Reading a nanobody interface, swap by swap

The target is a thioesterase from Leptospira, possibly a single domain of it: MKTEELTEIRKGHSTQIAIRWDELDPNSHVNNKNFQGYLDEARMRAMRDWGFSMEKLKTQSFGPVILSIQLDFKREINYPETILIESDLFLKTATRAVFQQKIICQSNQMVSCNASTDWVILNLNSKRPAKFLEAIGLEKPV

The starting nanobody, numbered sequentially and not by an antibody scheme: QVQLQESGGGLVQAGGSLRLSCAASGNISIINNMGWYRQAPGKEREFVAAIYLDGITSYADSVKGRFTISRDNAKNTVYLQMNSLKPEDTAVYYCASNLGEYWGQGTQVTVSS

Folding the sequences together gives this model.
């Protein structure tokens, strides 16, 4: 889905993570299973830095729930390396948002992975998805 | 579409300094990062420096400490300050946005001994 067609909430957050030796597979490349961990950390840091921290959501009886993840692996990551994870957040529907993220090798600026993560903020009392912008405090509740 | 226009290239003696500029126009709202790459004759294009929307910068090891990337958001312009230039820095320097989705036409930098 083209990001230009979605309503932007926030964009341009970057997270730096130094690759650890124990994250390599037998072929001396970062094991693909670790990519989701890097992406998850970046989403959490982005939300906190934008003022929508998980602690704040919990005090309002809201909880994030991931609906789907799509990863497109472009290039291996070697050690040593520091990666940059660029994160953009868009509104997809009144209740759904999508993170669009890239994992980038800092040394050469090559993209290693593109990722799209669809998610909602669940109202923990009603067990239903909240209106996204209201849950994160960018719009007043109706 | 994004259009990128480089300027500031030229001939300079070793040890000298030069400042490159890259002005962005068109659909500026889609730009997440901007950077500089260079290509010397007979060599592959290589990364030089990048600046991200949140102000984080990255540099190739060969230029770290000598080159500085910066941005003027009001002018949609990125700068590459190149100090302590060496003959090995001689190349065509290209501005790029979004990790090479859009490219400028390039500006020649020549460093003489």
């Amino acid at each position: 889905m083209k990001t230009e067609e979605l309503t932007e909430i926030r964009k341009g957050h970057s997270t730096q993570i130094a690759i650890r030796w124990d994250e390599l597979d037998p072929n001396s490349h970062v094991n693909n299973k670790n990519f989701q961990g890097y992406l998850d950390e970046a989403r959490m840091r982005a939300m906190r830095d934008w003022g929508f921290s998980m602690e704040k959501l919990k005090t309002q009886s809201f909880g994030p729930v991931i609906l789907s993840i799509q990863l497109d692996f472009k290039r291996e990551i070697n050690y040593p390396e520091t990666i940059l994870i660029e994160s953009d957040l868009f509104l997809k529907t009144a209740t759904r948002a999508v993170f669009q993220q890239k994992i980038i090798c800092q040394s050469n600026q090559m993209v290693s992975c593109n990722a799209s993560t669809d998610w909602v903020i669940l109202n923990l009392n009603s067990k239903r998805p909240a209106k996204f912008l209201e849950a994160i405090g960018l719009e007043k509740p109706v | 579409q994004v259009q990128l226009q480089e300027s500031g290239g030229g001939l300079v003696q070793a040890g000298g300094s030069l400042r490159l500029s890259c002005a962005a126009s068109g659909n500026i709202s889609i730009i997440n990062n901007m950077g500089w790459y260079r290509q010397a004759p007979g060599k592959e294009r290589e990364f030089v420096a990048a600046i991200y929307l949140d102000g984080i910068t990255s540099y190739a090891d060969s230029v770290k400490g000598r080159f500085t990337i910066s941005r003027d958001n009001a002018k949609n312009t990125v700068y590459l300050q190149m100090n302590s230039l060496k003959p090995e820095d001689t190349a065509v320097y290209y501005c790029a946005s979004n990790l090479g989705e859009y490219w400028g036409q390039g500006t020649q930098v020549t460093v003489s001994s």

Every structure and every effect on binding described here comes from computation, not experiment.

We begin with T57W and S58G, which are predicted to bind worse than the starting design, our first reference. In the binder's CDR2, Thr57 only grazes target Gln106, while Ser58 rests against it. The variant has no reliable pose, so we can only guess whether the added bulk or the looser backbone is responsible.

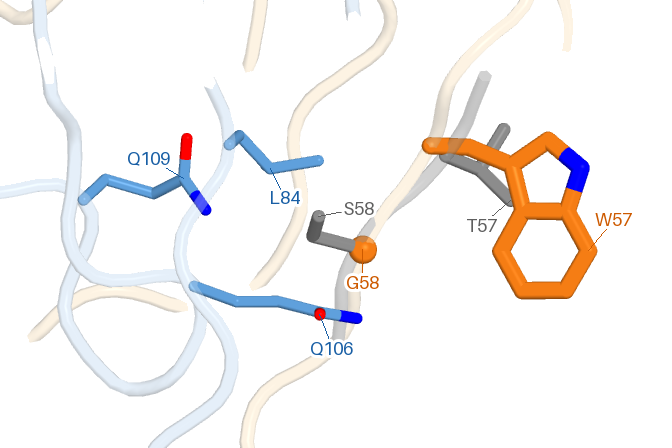
T57W and S58G are overlaid on the reference pose near target Leu84, Gln106 and Gln109, with old side chains gray, new ones orange and target residues blue. Each close-up shows one of several predicted models, with close polar atoms joined by dashes; the description keeps to bonds found in a majority of the models.

Y52E and L99I, placed in the reference, shift predicted binding unfavorably. Binder Tyr52, in CDR2, lies against target Leu84, Glu86 and Ile104 and hydrogen-bonds to Gln109, while Leu99 of CDR3 also meets Ile104. No dependable complex emerges. Glutamate plausibly suits this site poorly, since it removes a ring and brings negative charge near Glu86.

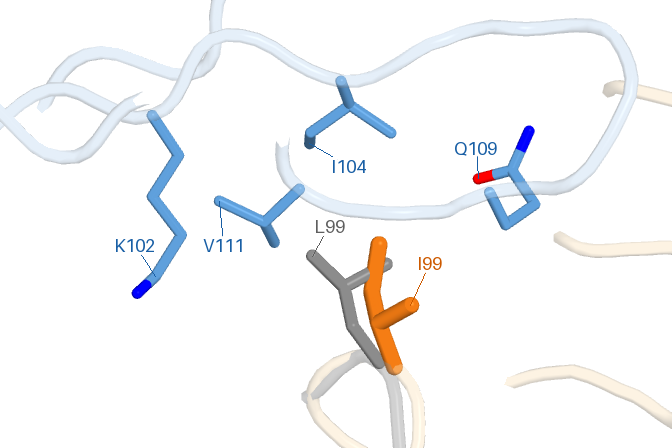
L99I is overlaid on the reference pose beside target Lys102, Ile104 and Val111.

For N32D with L99F, the computed consequence is a loss. Asn32, in the binder's CDR1, hydrogen-bonds to target Lys11 and Asp88 and touches Glu86. The new pose is uncertain, but aspartate could be repelled by those acidic residues, and phenylalanine could crowd target Ile104.

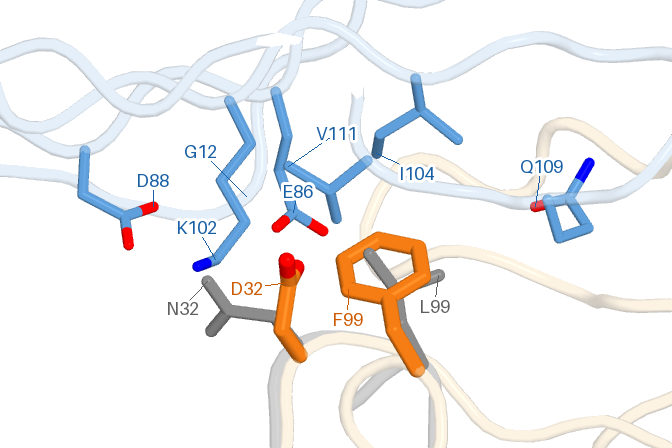
N32D and L99F are overlaid on the reference pose near target Glu86, Asp88 and Ile104.

Against the reference, A50N with D54N likely loses on predicted binding. Both sit in CDR2, where Ala50 contacts target Gln109 and Asp54 hydrogen-bonds to the side chain and backbone of target Ser14. Without a trustworthy pose, the contacts cannot tell us which swap matters.

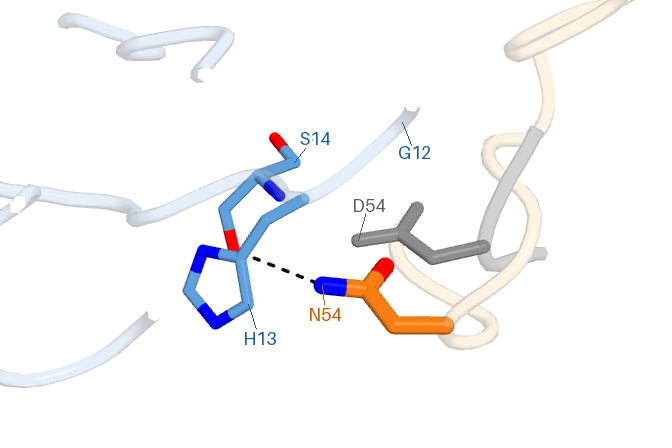
D54N is shown with target Gly12, His13 and Ser14.

The next round combines N32K, D54N and I56V, and is predicted to bind better than the reference. Lys32 trades the asparagine's hydrogen bonds for salt bridges to target Glu86 and Asp88, and lies along Lys11 and Gly12. Asn54 keeps the bond to the Ser14 backbone and adds one to target His13. Val56, in CDR2, settles against target Ser14 and Gln16, which isoleucine only brushed, and binder Tyr52 now reaches Ser14 too. Charge pairing is an attractive explanation, though no swap is isolated. All three carry forward into the new reference.

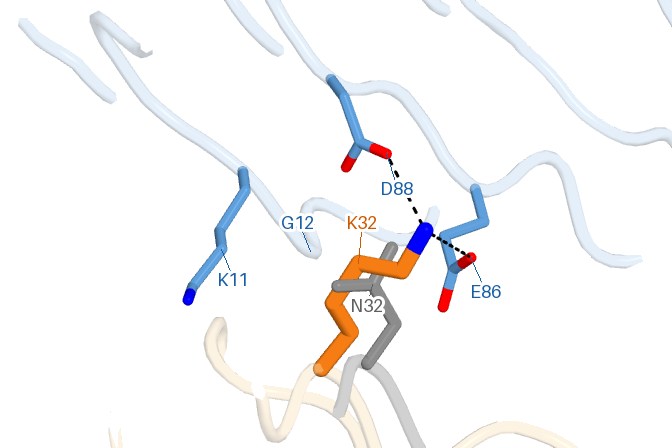
N32K is shown with target Lys11, Gly12, Glu86 and Asp88.

S29N and I30M, introduced into this reference, leave predicted binding about where it was. Position 29 in CDR1 bonds to target Lys11 through backbone, which asparagine does as well as serine. Position 30 hardly reaches Lys11 with either side chain. The reference stays.

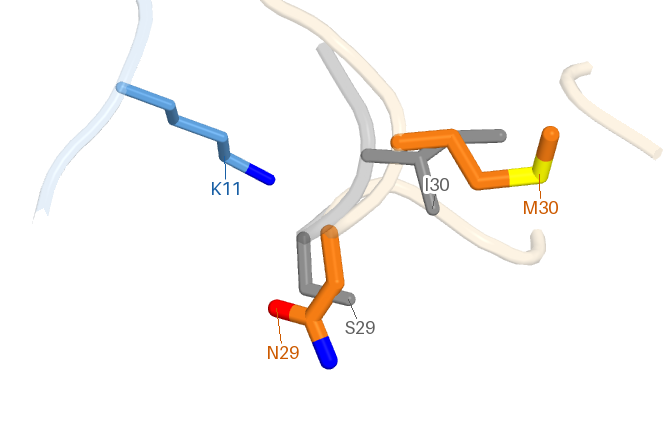
S29N and I30M are shown near target Lys11.

For S29Y with Y52T, the computed consequence is a large loss, with no reliable pose. Threonine is probably too short to cover target Ser14, Leu84 and Glu86 and reach Gln109 as Tyr52 does. A bulky ring at binder position 29 might also disturb the bond to target Lys11.

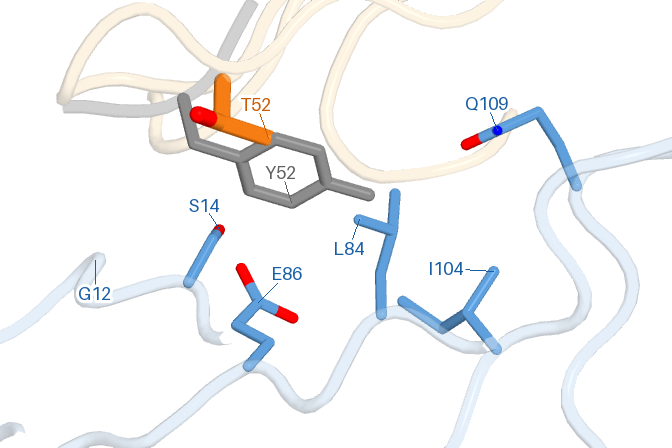
Y52T is shown with target Ser14, Leu84, Glu86 and Gln109.

Against the reference, N54L with T57N likely loses heavily on predicted binding. Binder Asn54 bonds to target His13 and Ser14, and Thr57 now has a backbone hydrogen bond with target Gln16. The variant cannot be placed with confidence. Leucine's side chain cannot hydrogen-bond, which may matter, and the change at 57 could alter the local backbone.

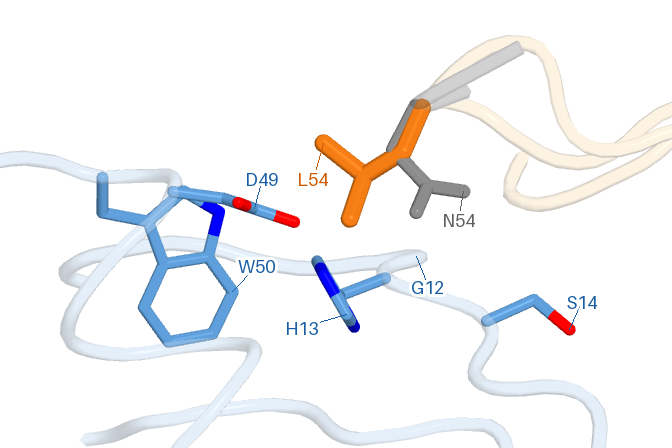
N54L is overlaid on the reference pose near target His13, Ser14 and Trp50.

Versus the reference, A50H with L99I is predicted to bind about equally well. Binder His50 touches and hydrogen-bonds to target Gln109, which alanine scarcely reaches, and Ile99 meets target Ile104 just as leucine does. However, binder Tyr52 loses its Gln109 bond and Leu84 contact, and framework Phe47 leaves target Asn108. Gains and losses seem to cancel, and neither swap is kept. This tolerance of L99I points to Y52E as the likelier problem in the second round.

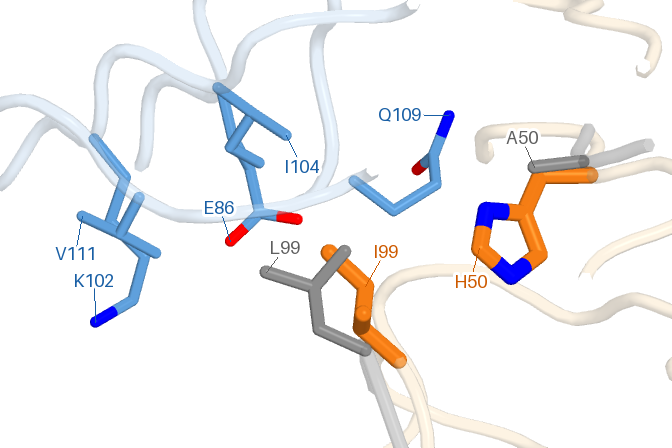
A50H and L99I are shown with target Ile104, Gln109 and Val111.

N54Y and V56W, placed in the reference, shift predicted binding sharply for the worse. Binder Asn54 and Val56 fit closely along target His13, Ser14 and Gln16. No convincing pose remains, and we may infer that a pair of large rings is hard to accommodate against this strand.

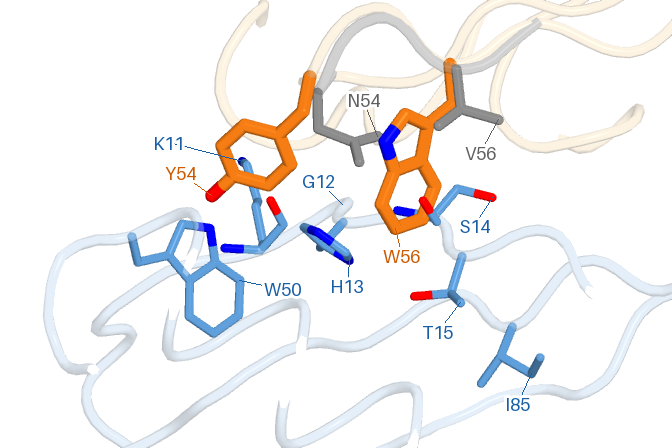
N54Y and V56W are overlaid on the reference pose near target His13, Ser14 and Trp50.

For I31E with N33S, the computed consequence is a large loss. In CDR1, Ile31 only skims target Lys11, but Asn33 hydrogen-bonds to target Glu86. The new pose is unresolved. Serine may fall short of Glu86, while glutamate adds negative charge beside a lysine that pairs with the target's acids.

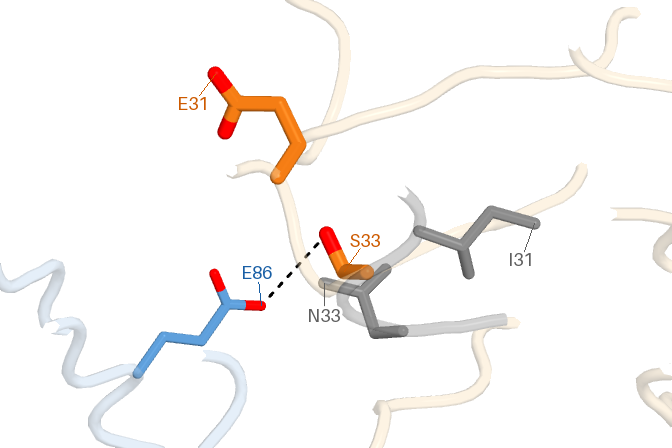
I31E and N33S are shown with target Glu86.

Against the reference, Y52K with V56L likely loses by a wide margin in predicted binding, and gives no dependable pose. Lysine might seem a natural partner for target Glu86, but it lacks the flat face that Tyr52 lays over Ser14 and Leu84. Leucine also branches differently from Val56 and may fit target Ser14 and Gln16 less well.

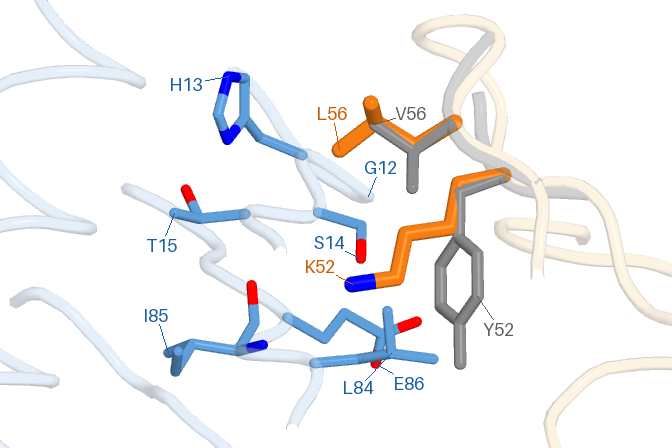
Y52K and V56L are overlaid on the reference pose near target Ser14, Leu84 and Glu86.

Versus the reference, I30M with S58A is predicted to bind better. Met30 remains marginal at target Lys11. Ala58 keeps the contact with target Gln106 but gives up serine's hydrogen bond to Gln109, while binder Phe47 gains contact with target Ser107 and Tyr52 with Ile104. Since I30M was earlier part of a tie, S58A is the likelier contributor, perhaps by letting its neighbors settle closer. Both swaps enter the reference.

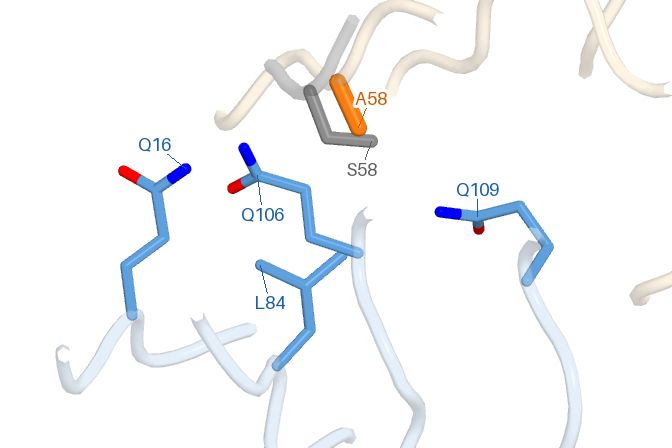
S58A is shown with target Leu84, Gln106 and Gln109.

K32N, Y52R and L99G, placed together in the reference, shift predicted binding strongly downward. They remove the binder's salt bridges to target Glu86 and Asp88, the ring over Leu84, and the CDR3 side chain against Ile104. With so much changed and no reliable pose, we cannot apportion the loss.

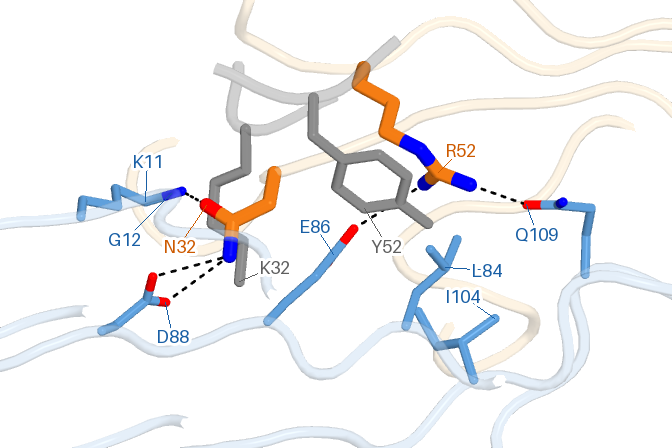
K32N and Y52R are shown with target Leu84, Glu86, Asp88 and Ile104.

For Y52W with V56I, the computed consequence is a gain. Trp52 still covers target Ser14, Leu84 and Glu86, and hydrogen-bonds to Glu86 in place of Gln109, as suits an indole NH facing a carboxylate. Ile56 keeps valine's contacts. Binder Leu53 gains a backbone-to-backbone bond with target Gly12, and Ala58 reaches Leu84. The gain comes despite lost packing, of position 52 against target Ile104, Phe47 against Ser107 and Asn108, and Asn54 against Ser14. This variant becomes the reference.

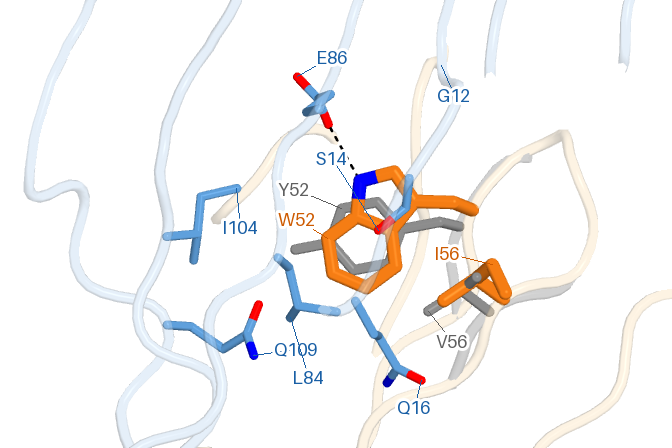
Y52W and V56I are shown with target Ser14, Gln16, Leu84 and Glu86.

Against the reference, W52K with A58H likely loses badly on predicted binding. The complex is again uncertain. Lysine gives up the ring across target Ser14, Leu84 and Glu86, and histidine may be too large for the space Ala58 occupies by target Leu84 and Gln106.

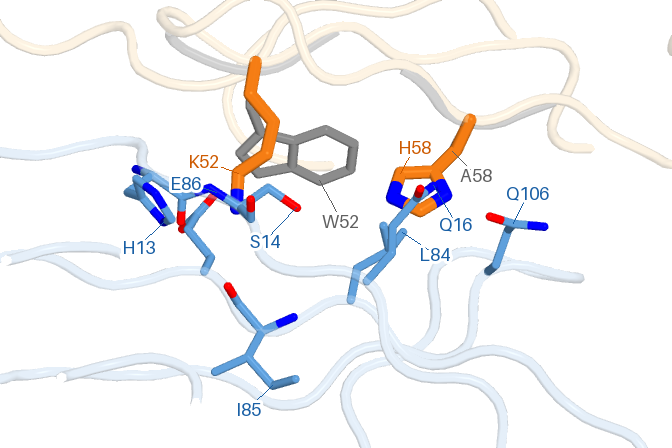
W52K and A58H are overlaid on the reference pose near target Leu84, Glu86 and Gln106.

Versus the reference, N54Y with Y59F is predicted to bind far worse. Binder Tyr54 touches target Gly12, His13 and Trp50 and hydrogen-bonds to Trp50, but lacks asparagine's bonds to His13 and Ser14. Binder Leu53 loses its hold on Gly12, and Ala58 leaves Leu84. In CDR2, Tyr59 was only fringing target Gln106, and Phe59 makes no lasting contact. The ring at 54 is therefore the likelier cause, apparently making new contacts at the expense of the loop's fit.

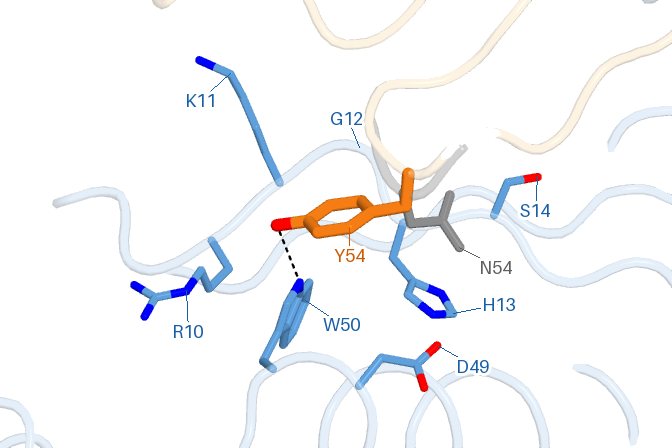
N54Y is shown with target Gly12, His13, Ser14 and Trp50.

M30I, W52Y and A58S, placed in the reference, shift predicted binding very unfavorably. Ile30 is as peripheral as methionine. Tyr52 bonds to target Gln109 instead of Glu86, and Ser58 touches Gln106 but not Leu84. Binder Phe47 and Ala50 regain contacts on the target's Ser107 to Gln109 loop, yet Lys32 loses Lys11, Leu53 its Gly12 bond, and Asn54 its His13 bond. This suggests that the strand around Gly12 matters more than that loop.

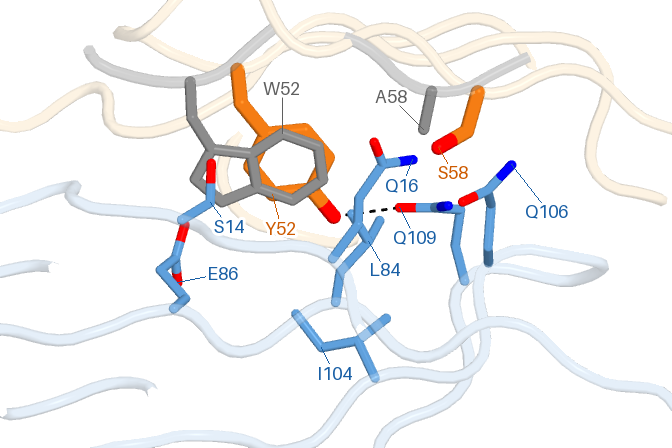
W52Y and A58S are shown with target Leu84, Glu86, Gln106 and Gln109.

The best design overall is thus the reference established by Y52W and V56I. It has a confidently modelled interface and is predicted to bind far better than the start, from which it differs by I30M, N32K, Y52W, D54N and S58A.

Its sequence is: QVQLQESGGGLVQAGGSLRLSCAASGNISMIKNMGWYRQAPGKEREFVAAIWLNGITAYADSVKGRFTISRDNAKNTVYLQMNSLKPEDTAVYYCASNLGEYWGQGTQVTVSS

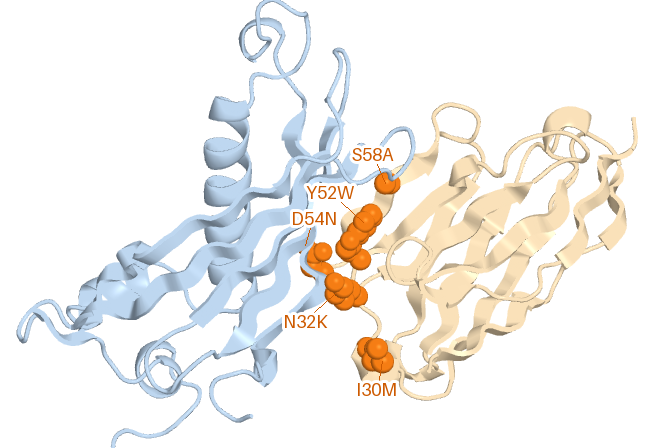
The whole final complex has the target in pale blue and the binder in pale orange, with side chains that differ from the start as orange spheres.

What does this target want? Remembering that the swaps were always tested in groups, the predictions favor a binder anchored by CDR1 and CDR2. They favor lysine at binder position 32 to pair with target Glu86 and Asp88, with Asn33 also bonding to Glu86. At 52 they favor an aromatic ring over target Ser14 and Leu84, preferably tryptophan, which can bond to Glu86.

Along the target strand from Lys11 to Gln16, the favored arrangement keeps backbone hydrogen bonds at binder positions 29, 53 and 57, a compact polar asparagine at 54, and valine or isoleucine at 56. Position 58 does best with small, nonpolar alanine, and 99 with leucine or isoleucine against target Ile104. Position 30 appears permissive. The predictions argue against negative charge facing Glu86 and Asp88, short or charged side chains at 52, leucine or tyrosine at 54, and large rings at 56 to 58. They also caution against adding contacts at the cost of hydrogen bonds to that strand.